# Editing a minibinder against a SnoaL-like protein

The target was a SnoaL-like protein from Microbacterium agarici, possibly a single domain of it.

Target sequence: MEINLPSDCGNAPRTIIVGEFVAKWAQGESDAVAEWLADEARWSIVGEGTHLGPRGSREAIPRITAERLDVLSIVAHGRFASCDGYLEAGTTRIAFSHVFRFAGASKSAKVAELRTYLVQTS

Starting minibinder: NDDDDVYKKLMAQYNHHQNLKRELKKKINSGNSSSSTKQQYKEIKKLLKEFLKLIKEEKKRQQQRRKKKKKKKKKKKS

The predicted pose of the binder on its target:
Amino acid sequence: MEINLPSDCGNAPRTIIVGEFVAKWAQGESDAVAEWLADEARWSIVGEGTHLGPRGSREAIPRITAERLDVLSIVAHGRFASCDGYLEAGTTRIAFSHVFRFAGASKSAKVAELRTYLVQTS
Amino acid sequence: NDDDDVYKKLMAQYNHHQNLKRELKKKINSGNSSSSTKQQYKEIKKLLKEFLKLIKEEKKRQQQRRKKKKKKKKKKKS
């Protein structure tokens, strides 16, 4: 898989965490993304369902085997963070967005809520 | 400057979600939409409001920082 993260992410710890999270998510590494989920985390795939707890990551990884991940931007602000971009496999292109709410403002706080938008654009 | 970068990133993400909203609306207007697509459209409208709130808050924070810098410069000159 080709992975392209935005060059302007800086060194902010939460931005680095989101970048690692989305890359592991795109690769289908459910155990790796689960490590960041709080015990009572809610991960909603908008329009499809909500998955609870760290093991919910098994249901939330992409259904396609992507060849390319392009992350356009990552922003973090307090407990909020968000990233957006595209997954590509063959002629299939899926626009995505992840919107995070962390359990607290600390660098070590885990994800309490995650909303994921997936919209096939080709 | 990290503060300028946050505002720019929030604006870029707002524009990305506006594009997603347009794509979802096209699917709905074509009559080729599922209940999932309609729910995504409903929720993305709410998300756009969340981004606007964050953008407003960031703009206020940057304005307050500029006023604080101006006060410091005036005190040093006096």

All structures and binding effects described here are computational predictions, and none was measured.

## Q39E

Q39E was predicted to be neutral. Gln39, in the binder's second helix, lay against the target's loop residue Gly47, and Glu39 did the same. The two side chains are nearly identical in shape, and the new negative charge gained no partner. The starting sequence remained the working design.

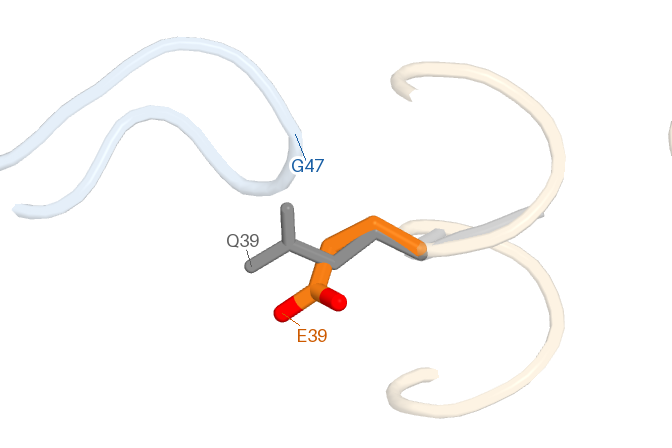
Q39E beside target Gly47, with the old side chain in gray, the new one in orange and the target in blue. Throughout, dashed lines are the polar contacts of just the one model drawn; the text follows the consensus of the predictions, so the two can differ.

## V6I

By the model, V6I left the binder about as likely to bind. Val6, early in the first helix, only grazed the target's Val75, and the slightly longer isoleucine made no firmer contact. The edit was not kept.

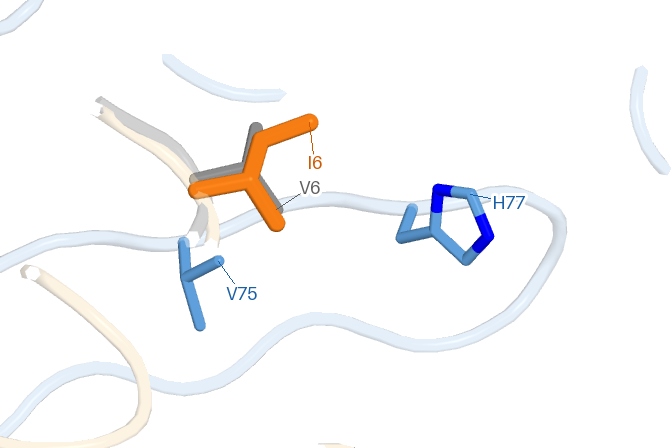
V6I with target Val75 and His77.

## A12R + Q39Y + F51L

Together, A12R + Q39Y + F51L were predicted to be deleterious. In the first helix, Ala12 had just brushed the target's Asp84, whereas Arg12 formed a salt bridge with its Asp8. In the second, Tyr39 leaned on target Val46 instead of Gly47, and Leu51 still met target Phe80, as the larger Phe51 had.

Binder Gln13 and His16 gained hydrogen bonds to target Asp84, while Gln13 lost its bond to the backbone of target Ser82. Giving up an aromatic ring beside Phe80 may have been costly, but no edit could be singled out. Despite its new polar contacts, the variant was dropped.

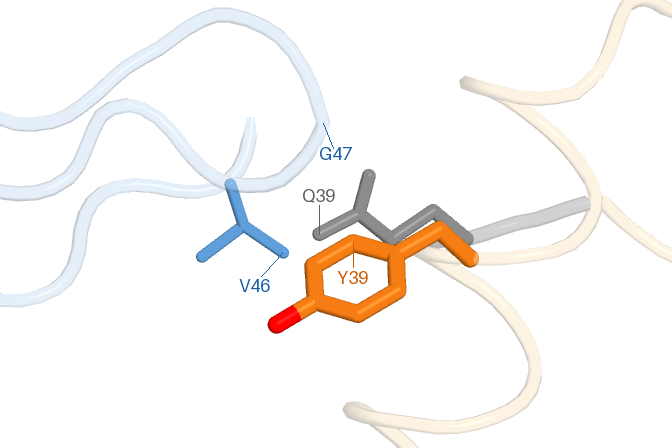
Q39Y with target Val46 and Gly47.

## S36K + E58F + K70A

The variant S36K + E58F + K70A was more likely to bind, by the model. All three edits lay in the second helix. Ser36 had hydrogen-bonded to the backbone of target Gly47. The longer Lys36 ran along target Gly47 and Glu48 and made a salt bridge with the latter. Phe58 settled against the target's His77, which Glu58 had hardly reached. Position 70 had no lasting target contact as either lysine or alanine.

Binder Val6 also closed onto target Val75, and binder Gln13 onto target Asp84. A complementary charge at Glu48 and an aromatic surface against His77 were both plausible sources of the gain, though their shares could not be separated. This variant became the working design.

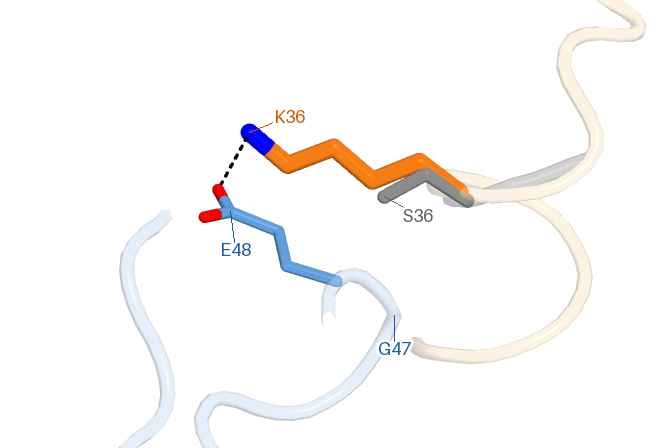
S36K with target Gly47 and Glu48.

## K27S + K36N + R61Q

K27S + K36N + R61Q made binding far less likely in the model. Lys27, in the first helix, had hydrogen-bonded to the backbone of target Gln120, but the short Ser27 held no steady contact. Asn36 stayed beside target Gly47 and lost the salt bridge to Glu48. Gln61, in the second helix, only skimmed target His77, with which Arg61 had formed a hydrogen bond.

The contacts that binder Val6 and Gln13 had just gained disappeared, and binder His16 traded its bond to the target's Phe96 backbone for one to Asp84. Each edit replaced a long, positively charged side chain with a shorter neutral one, so the combined loss of reach and charge probably mattered. The working design was unchanged.

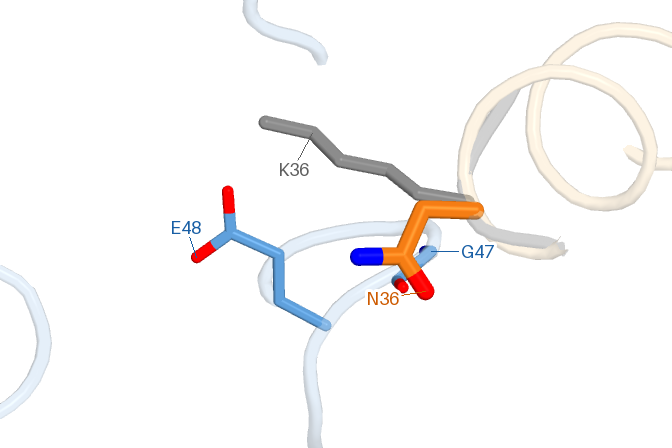
K36N with target Gly47 and Glu48.

## I44Y

The predicted effect of I44Y was neutral. Ile44, in the second helix, rested on the target's Tyr117, and the larger Tyr44 reached Val119 as well. However, binder Leu20 lost its own contact with Val119, and binder His16 and His17 gave up contacts with target Phe96 and Ser97. Binder Lys9, Leu10 and His16 gained others at target Ile74, Phe80 and Leu72, respectively. The ring seemed to redistribute contacts without a net benefit, and Ile44 was retained.

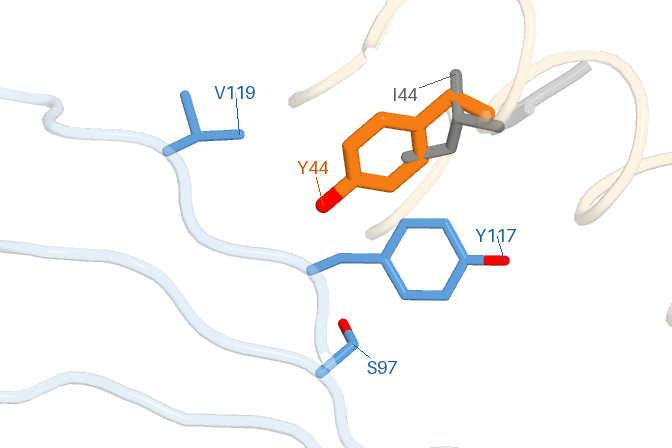
I44Y with target Ser97, Tyr117 and Val119.

## Q39E, second test

Tried on the design carrying Lys36, Q39E was again predicted to be neutral. Glutamate lay against target Gly47 just as glutamine had. Having a lysine about one helical turn away brought the acid no evident advantage, and Gln39 stayed.

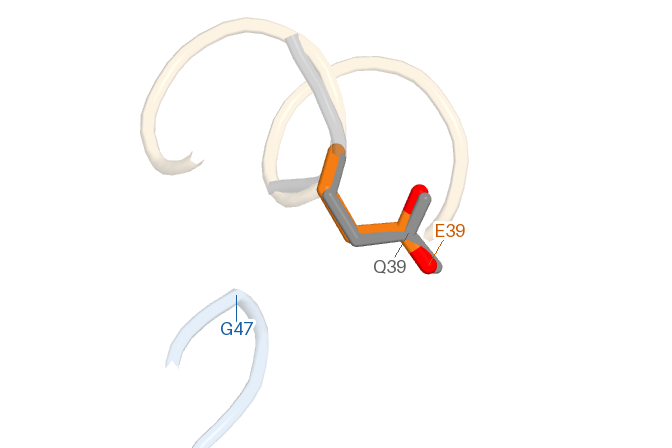
Q39E next to target Gly47.

## L24P + L47N + L54V

L24P + L47N + L54V was predicted to be strongly deleterious. Beforehand, Leu24 in the first helix covered target Val119. In the second helix, Leu47 sat on target Val99 and Tyr117, and Leu54 on Phe80. The variant could not be placed reliably on the target, so its new contacts were unknown.

Proline disrupts a helix's backbone hydrogen bonding, asparagine is a polar substitute for a hydrophobic contact, and valine is shorter than leucine and less suited to helices. Any of these could have contributed. All three leucines were kept.

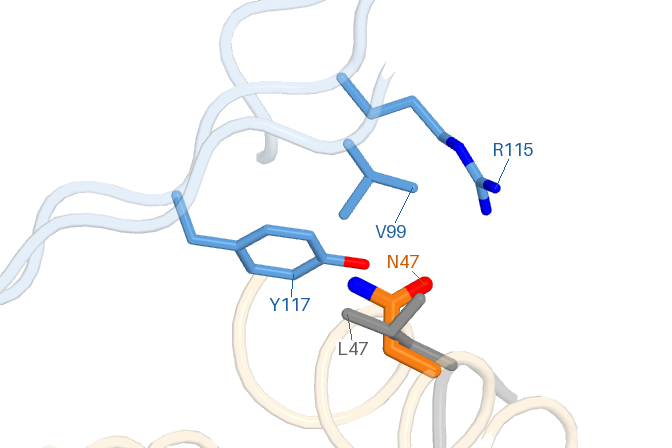
L47N with target Val99, Arg115 and Tyr117, shown with the variant laid onto the earlier design's pose.

## H17L

H17L was predicted to be beneficial. His17, in the first helix, had both touched and hydrogen-bonded to the target's Ser97, whereas Leu17 made only glancing contact with it. Further toward the start of the helix, binder Lys9 gained a hydrogen bond to the backbone of target Ile74, and binder Leu10 came to rest on target Phe80.

Those same gains had appeared with the neutral I44Y, so the contacts did not fully explain the result. Leucine favors helices and is easier to remove from water than histidine, which may have outweighed the lost bond. The edit entered the working design.

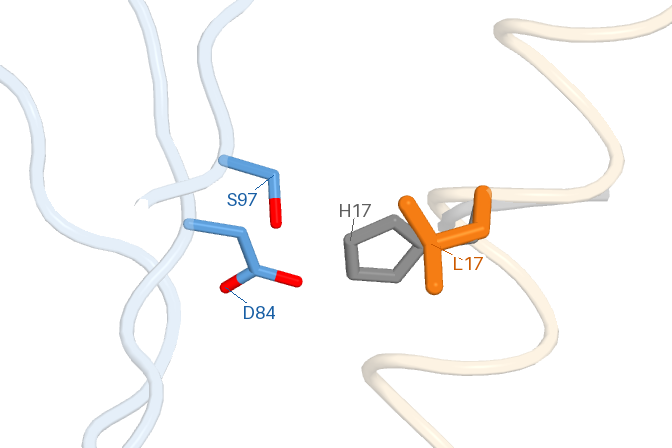
H17L with target Asp84 and Ser97.

## D5R

Reversing a charge with D5R had a neutral predicted effect. Asp5, near the start of the first helix, sat close to the target's like-charged Asp8. Arg5 removed that pairing but only brushed Asp8 and formed no salt bridge. The repulsion was perhaps weak, screened by water at the edge of the interface. Asp5 remained.

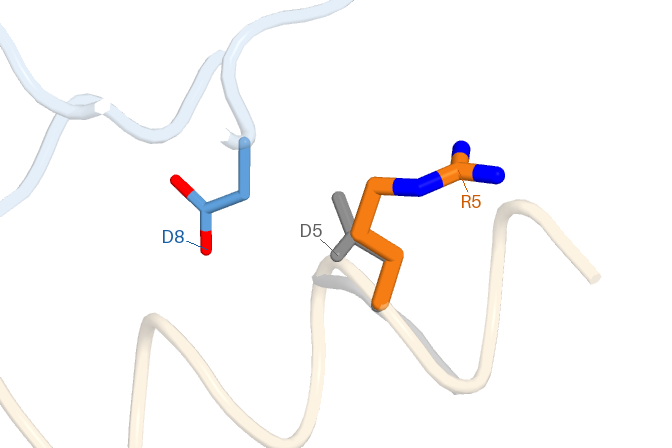
D5R with target Asp8.

## Q39E, third test

With Leu17 in place, Q39E still left the modelled likelihood of binding about the same. Both side chains met only target Gly47. Across these backgrounds, the contact appeared indifferent to amide versus acid, and the edit was set aside.

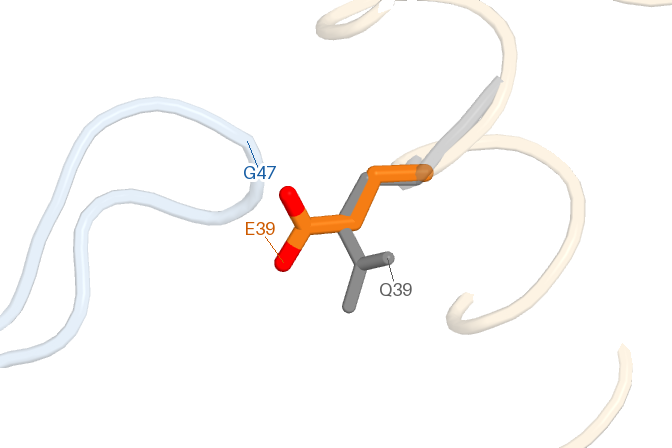
Q39E alongside target Gly47.

## M11V

The model rated M11V as neutral. Neither methionine nor valine at this first-helix position kept any regular contact with the target, so the smaller, branched side chain presumably had little to disturb. Met11 was left in place.

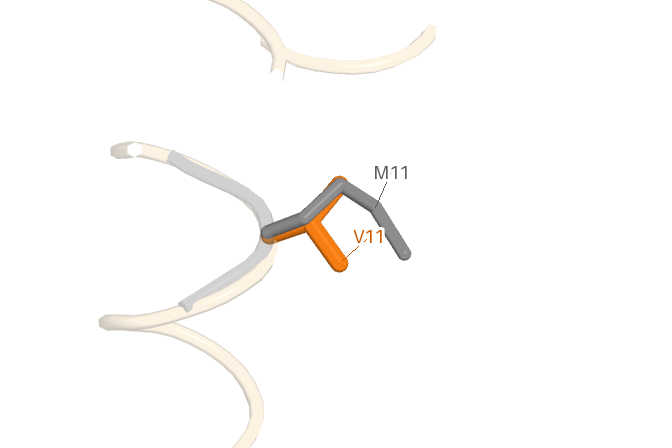
M11V, with no target residue close enough to be drawn.

## L20M

With L20M, the binder was more likely to bind, by the model. Leu20, in the first helix, had contacted only target Val119. Met20 spread across the target's strand residues Ala95, Phe96, Tyr117 and Val119. Methionine is unbranched and flexible, which probably let it follow this largely hydrophobic surface more closely.

One turn away, binder His16 gained contact with target Gly85, including a hydrogen bond to its backbone. There were losses too: binder Leu10 left target Val75, binder Gln40 left target Val46, and the backbone of binder Glu43 no longer bonded to target Tyr117. The broader contact at position 20 apparently outweighed them, and Met20 was carried forward.

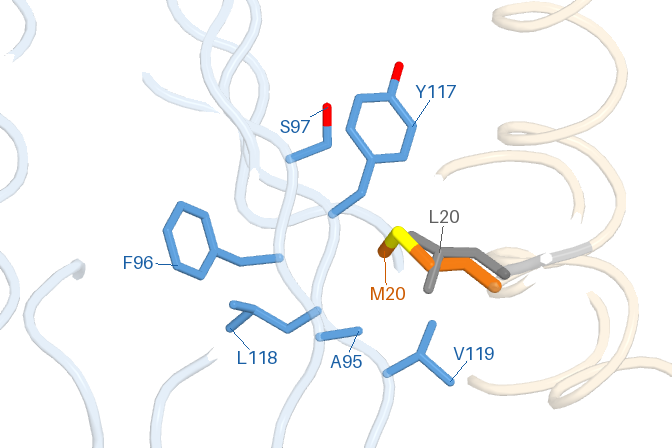
L20M with target Ala95, Phe96, Ser97, Tyr117, Leu118 and Val119.

## V6I, second test

On the new working design, V6I was once more predicted to be neutral. Val6 by now sat against target Val75, and Ile6 kept that contact while extending to His77. The added surface was evidently too slight to register, so valine stayed.

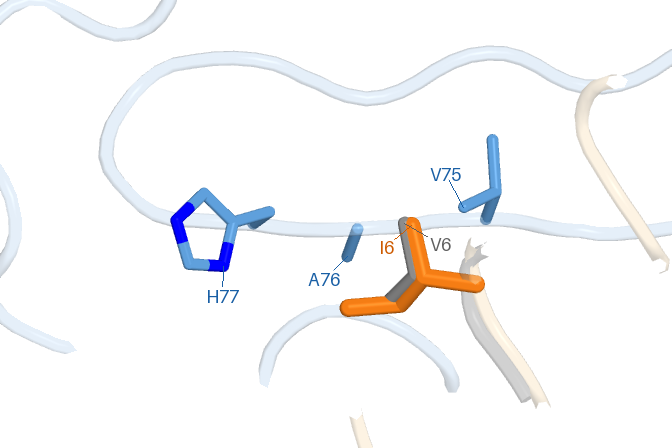
V6I with target Val75, Ala76 and His77.

## D5R, second test

Repeating D5R made binding neither more nor less likely in the model. Asp5 was still near the target's Asp8, while Arg5 this time had no persistent target contact. Removing the like-charge pairing again brought no predicted gain, and the edit was not adopted.

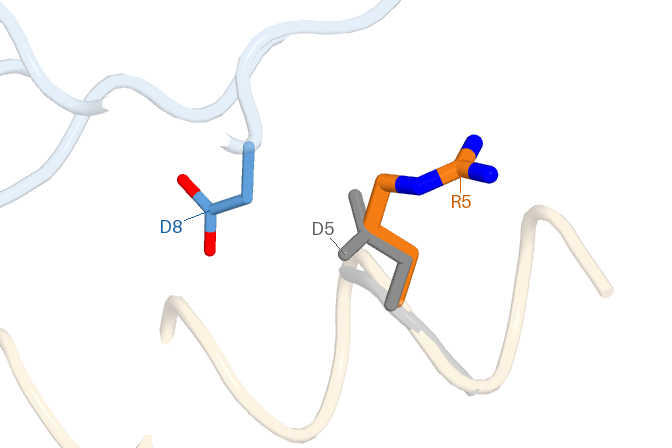
D5R near target Asp8.

## H16M + K36Y + L54Y

A large deleterious effect was predicted for H16M + K36Y + L54Y. His16 had nestled against target Asp84, Gly85 and Tyr86 and hydrogen-bonded to the backbones of Gly85 and Phe96. Met16 still touched Asp84 and Tyr86 but made neither bond. Tyr36 covered target Gly47 and Glu48 without lysine's salt bridge. Tyr54 kept leucine's contact with target Phe80 and added a hydrogen bond to His77.

Binder Leu10, Met20 and Phe51 gained contacts with target Val75, Ser97 and Ser82, respectively. Binder Lys9 lost its bond to target Ile74, and binder Glu23 its contact with target Thr121. The added packing seemingly could not replace the polar interactions of His16 and Lys36, although the bulkier Tyr54 may also have contributed. None of the edits was kept.

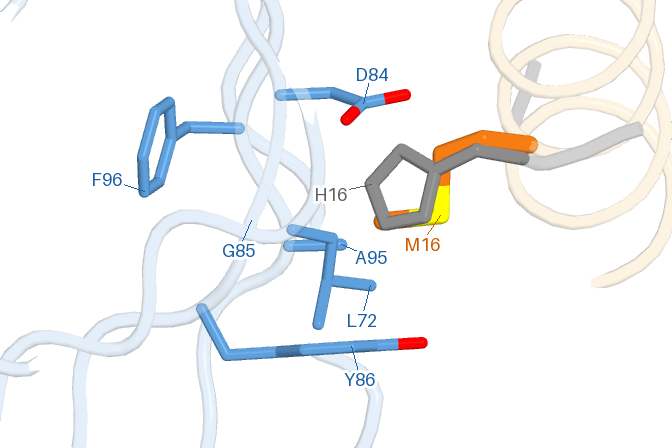
H16M with target Leu72, Asp84, Gly85, Tyr86, Ala95 and Phe96.

## K38I

K38I was predicted to be neutral. Position 38, in the second helix, made no sustained target contact with either side chain. That probably explained why losing this lysine's charge went unnoticed, and the working design stayed as it was.

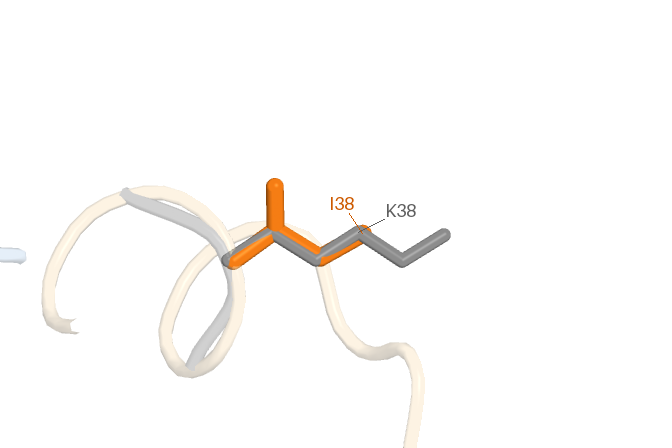
K38I, with no target residue near enough to be shown.

## I44V

Shortening the side chain with I44V left predicted binding about level. Val44 scarcely reached target Tyr117, on which Ile44 had rested, while binder Met20 picked up contact with target Leu118. Given the neutral result with tyrosine, position 44 appeared tolerant of both smaller and larger side chains. Isoleucine was retained.

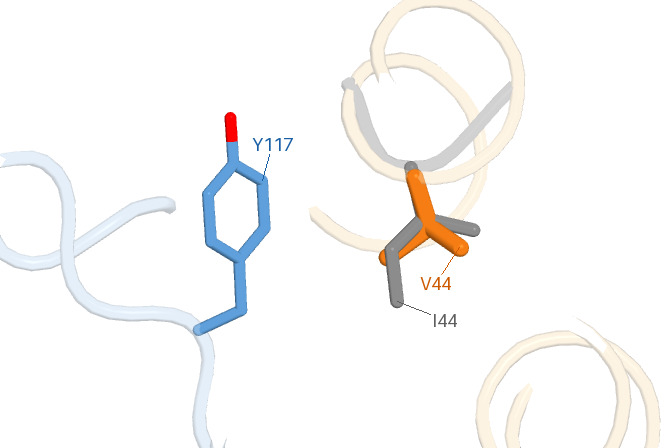
I44V with target Tyr117.

## Q13S

Q13S came out neutral in the model. Gln13, in the first helix, hydrogen-bonded to the side chains and backbones of target Ser73 and Ser82, and lay against Ser82 and Asp84. The much shorter Ser13 bonded to Ser73 and Asp84. Binder Leu10 regained target Val75, while binder Lys9 and Ile44 lost their contacts with target Ile74 and Tyr117. A small polar residue seemed sufficient here despite its sparser network, but the edit was not carried forward.

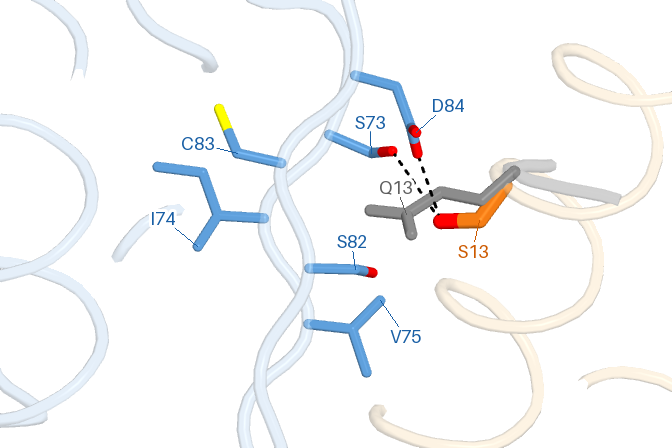
Q13S with target Ser73, Ile74, Val75, Ser82, Cys83 and Asp84.

## The final design

The best design carried H17L + L20M + S36K + E58F + K70A. By the model, it was far more likely to bind than the starting sequence, and its interface was predicted with confidence.

Final sequence: NDDDDVYKKLMAQYNHLQNMKRELKKKINSGNSSSKTKQQYKEIKKLLKEFLKLIKEFKKRQQQRRKKKAKKKKKKKS

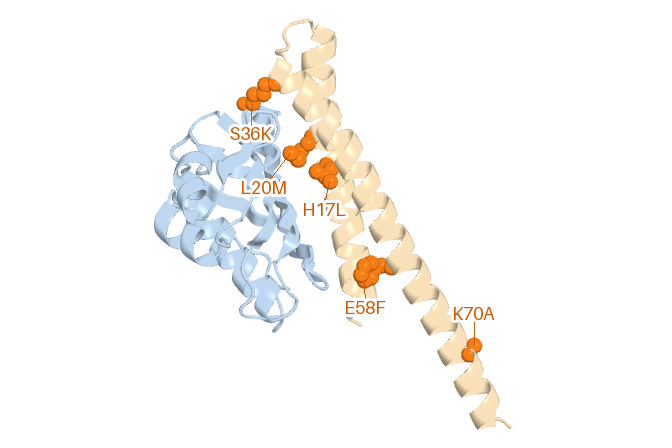
The whole final complex, with the target in pale blue, the binder in pale orange and side chains that differ from the start as orange spheres.

## What the predictions favor against this target

The predictions favored two helices laid across the target's strands, with hydrophobic side chains at the center. The clearest evidence came from single edits to the binder: a flexible methionine at 20, spanning target Ala95, Phe96, Tyr117 and Val119, and leucine in place of histidine at 17. Binder Leu24 on target Val119, Leu47 on target Val99 and Tyr117, and Leu54 and Phe58 on target Phe80 and His77 extended this surface, though they were tested only in groups.

Around it, the favored designs kept polar side chains with specific partners. Binder His16 bonded to the target backbone at Gly85 and Phe96, and Lys27 to the backbone at Gln120. Binder Lys36 paired with target Glu48, and Arg61 with target His77. This support also came from grouped edits. Binder Glu50 formed a salt bridge with target Arg115 but was never varied.

Binder position 13 accepted either glutamine or serine, and the single edits at 5, 6, 11, 38, 39 and 44 made little predicted difference. The combinations to avoid were those that removed several polar anchors at once, or that replaced the interface leucines with proline, polar and shorter residues. An extra salt bridge or a wider contact did not by itself guarantee better predicted binding.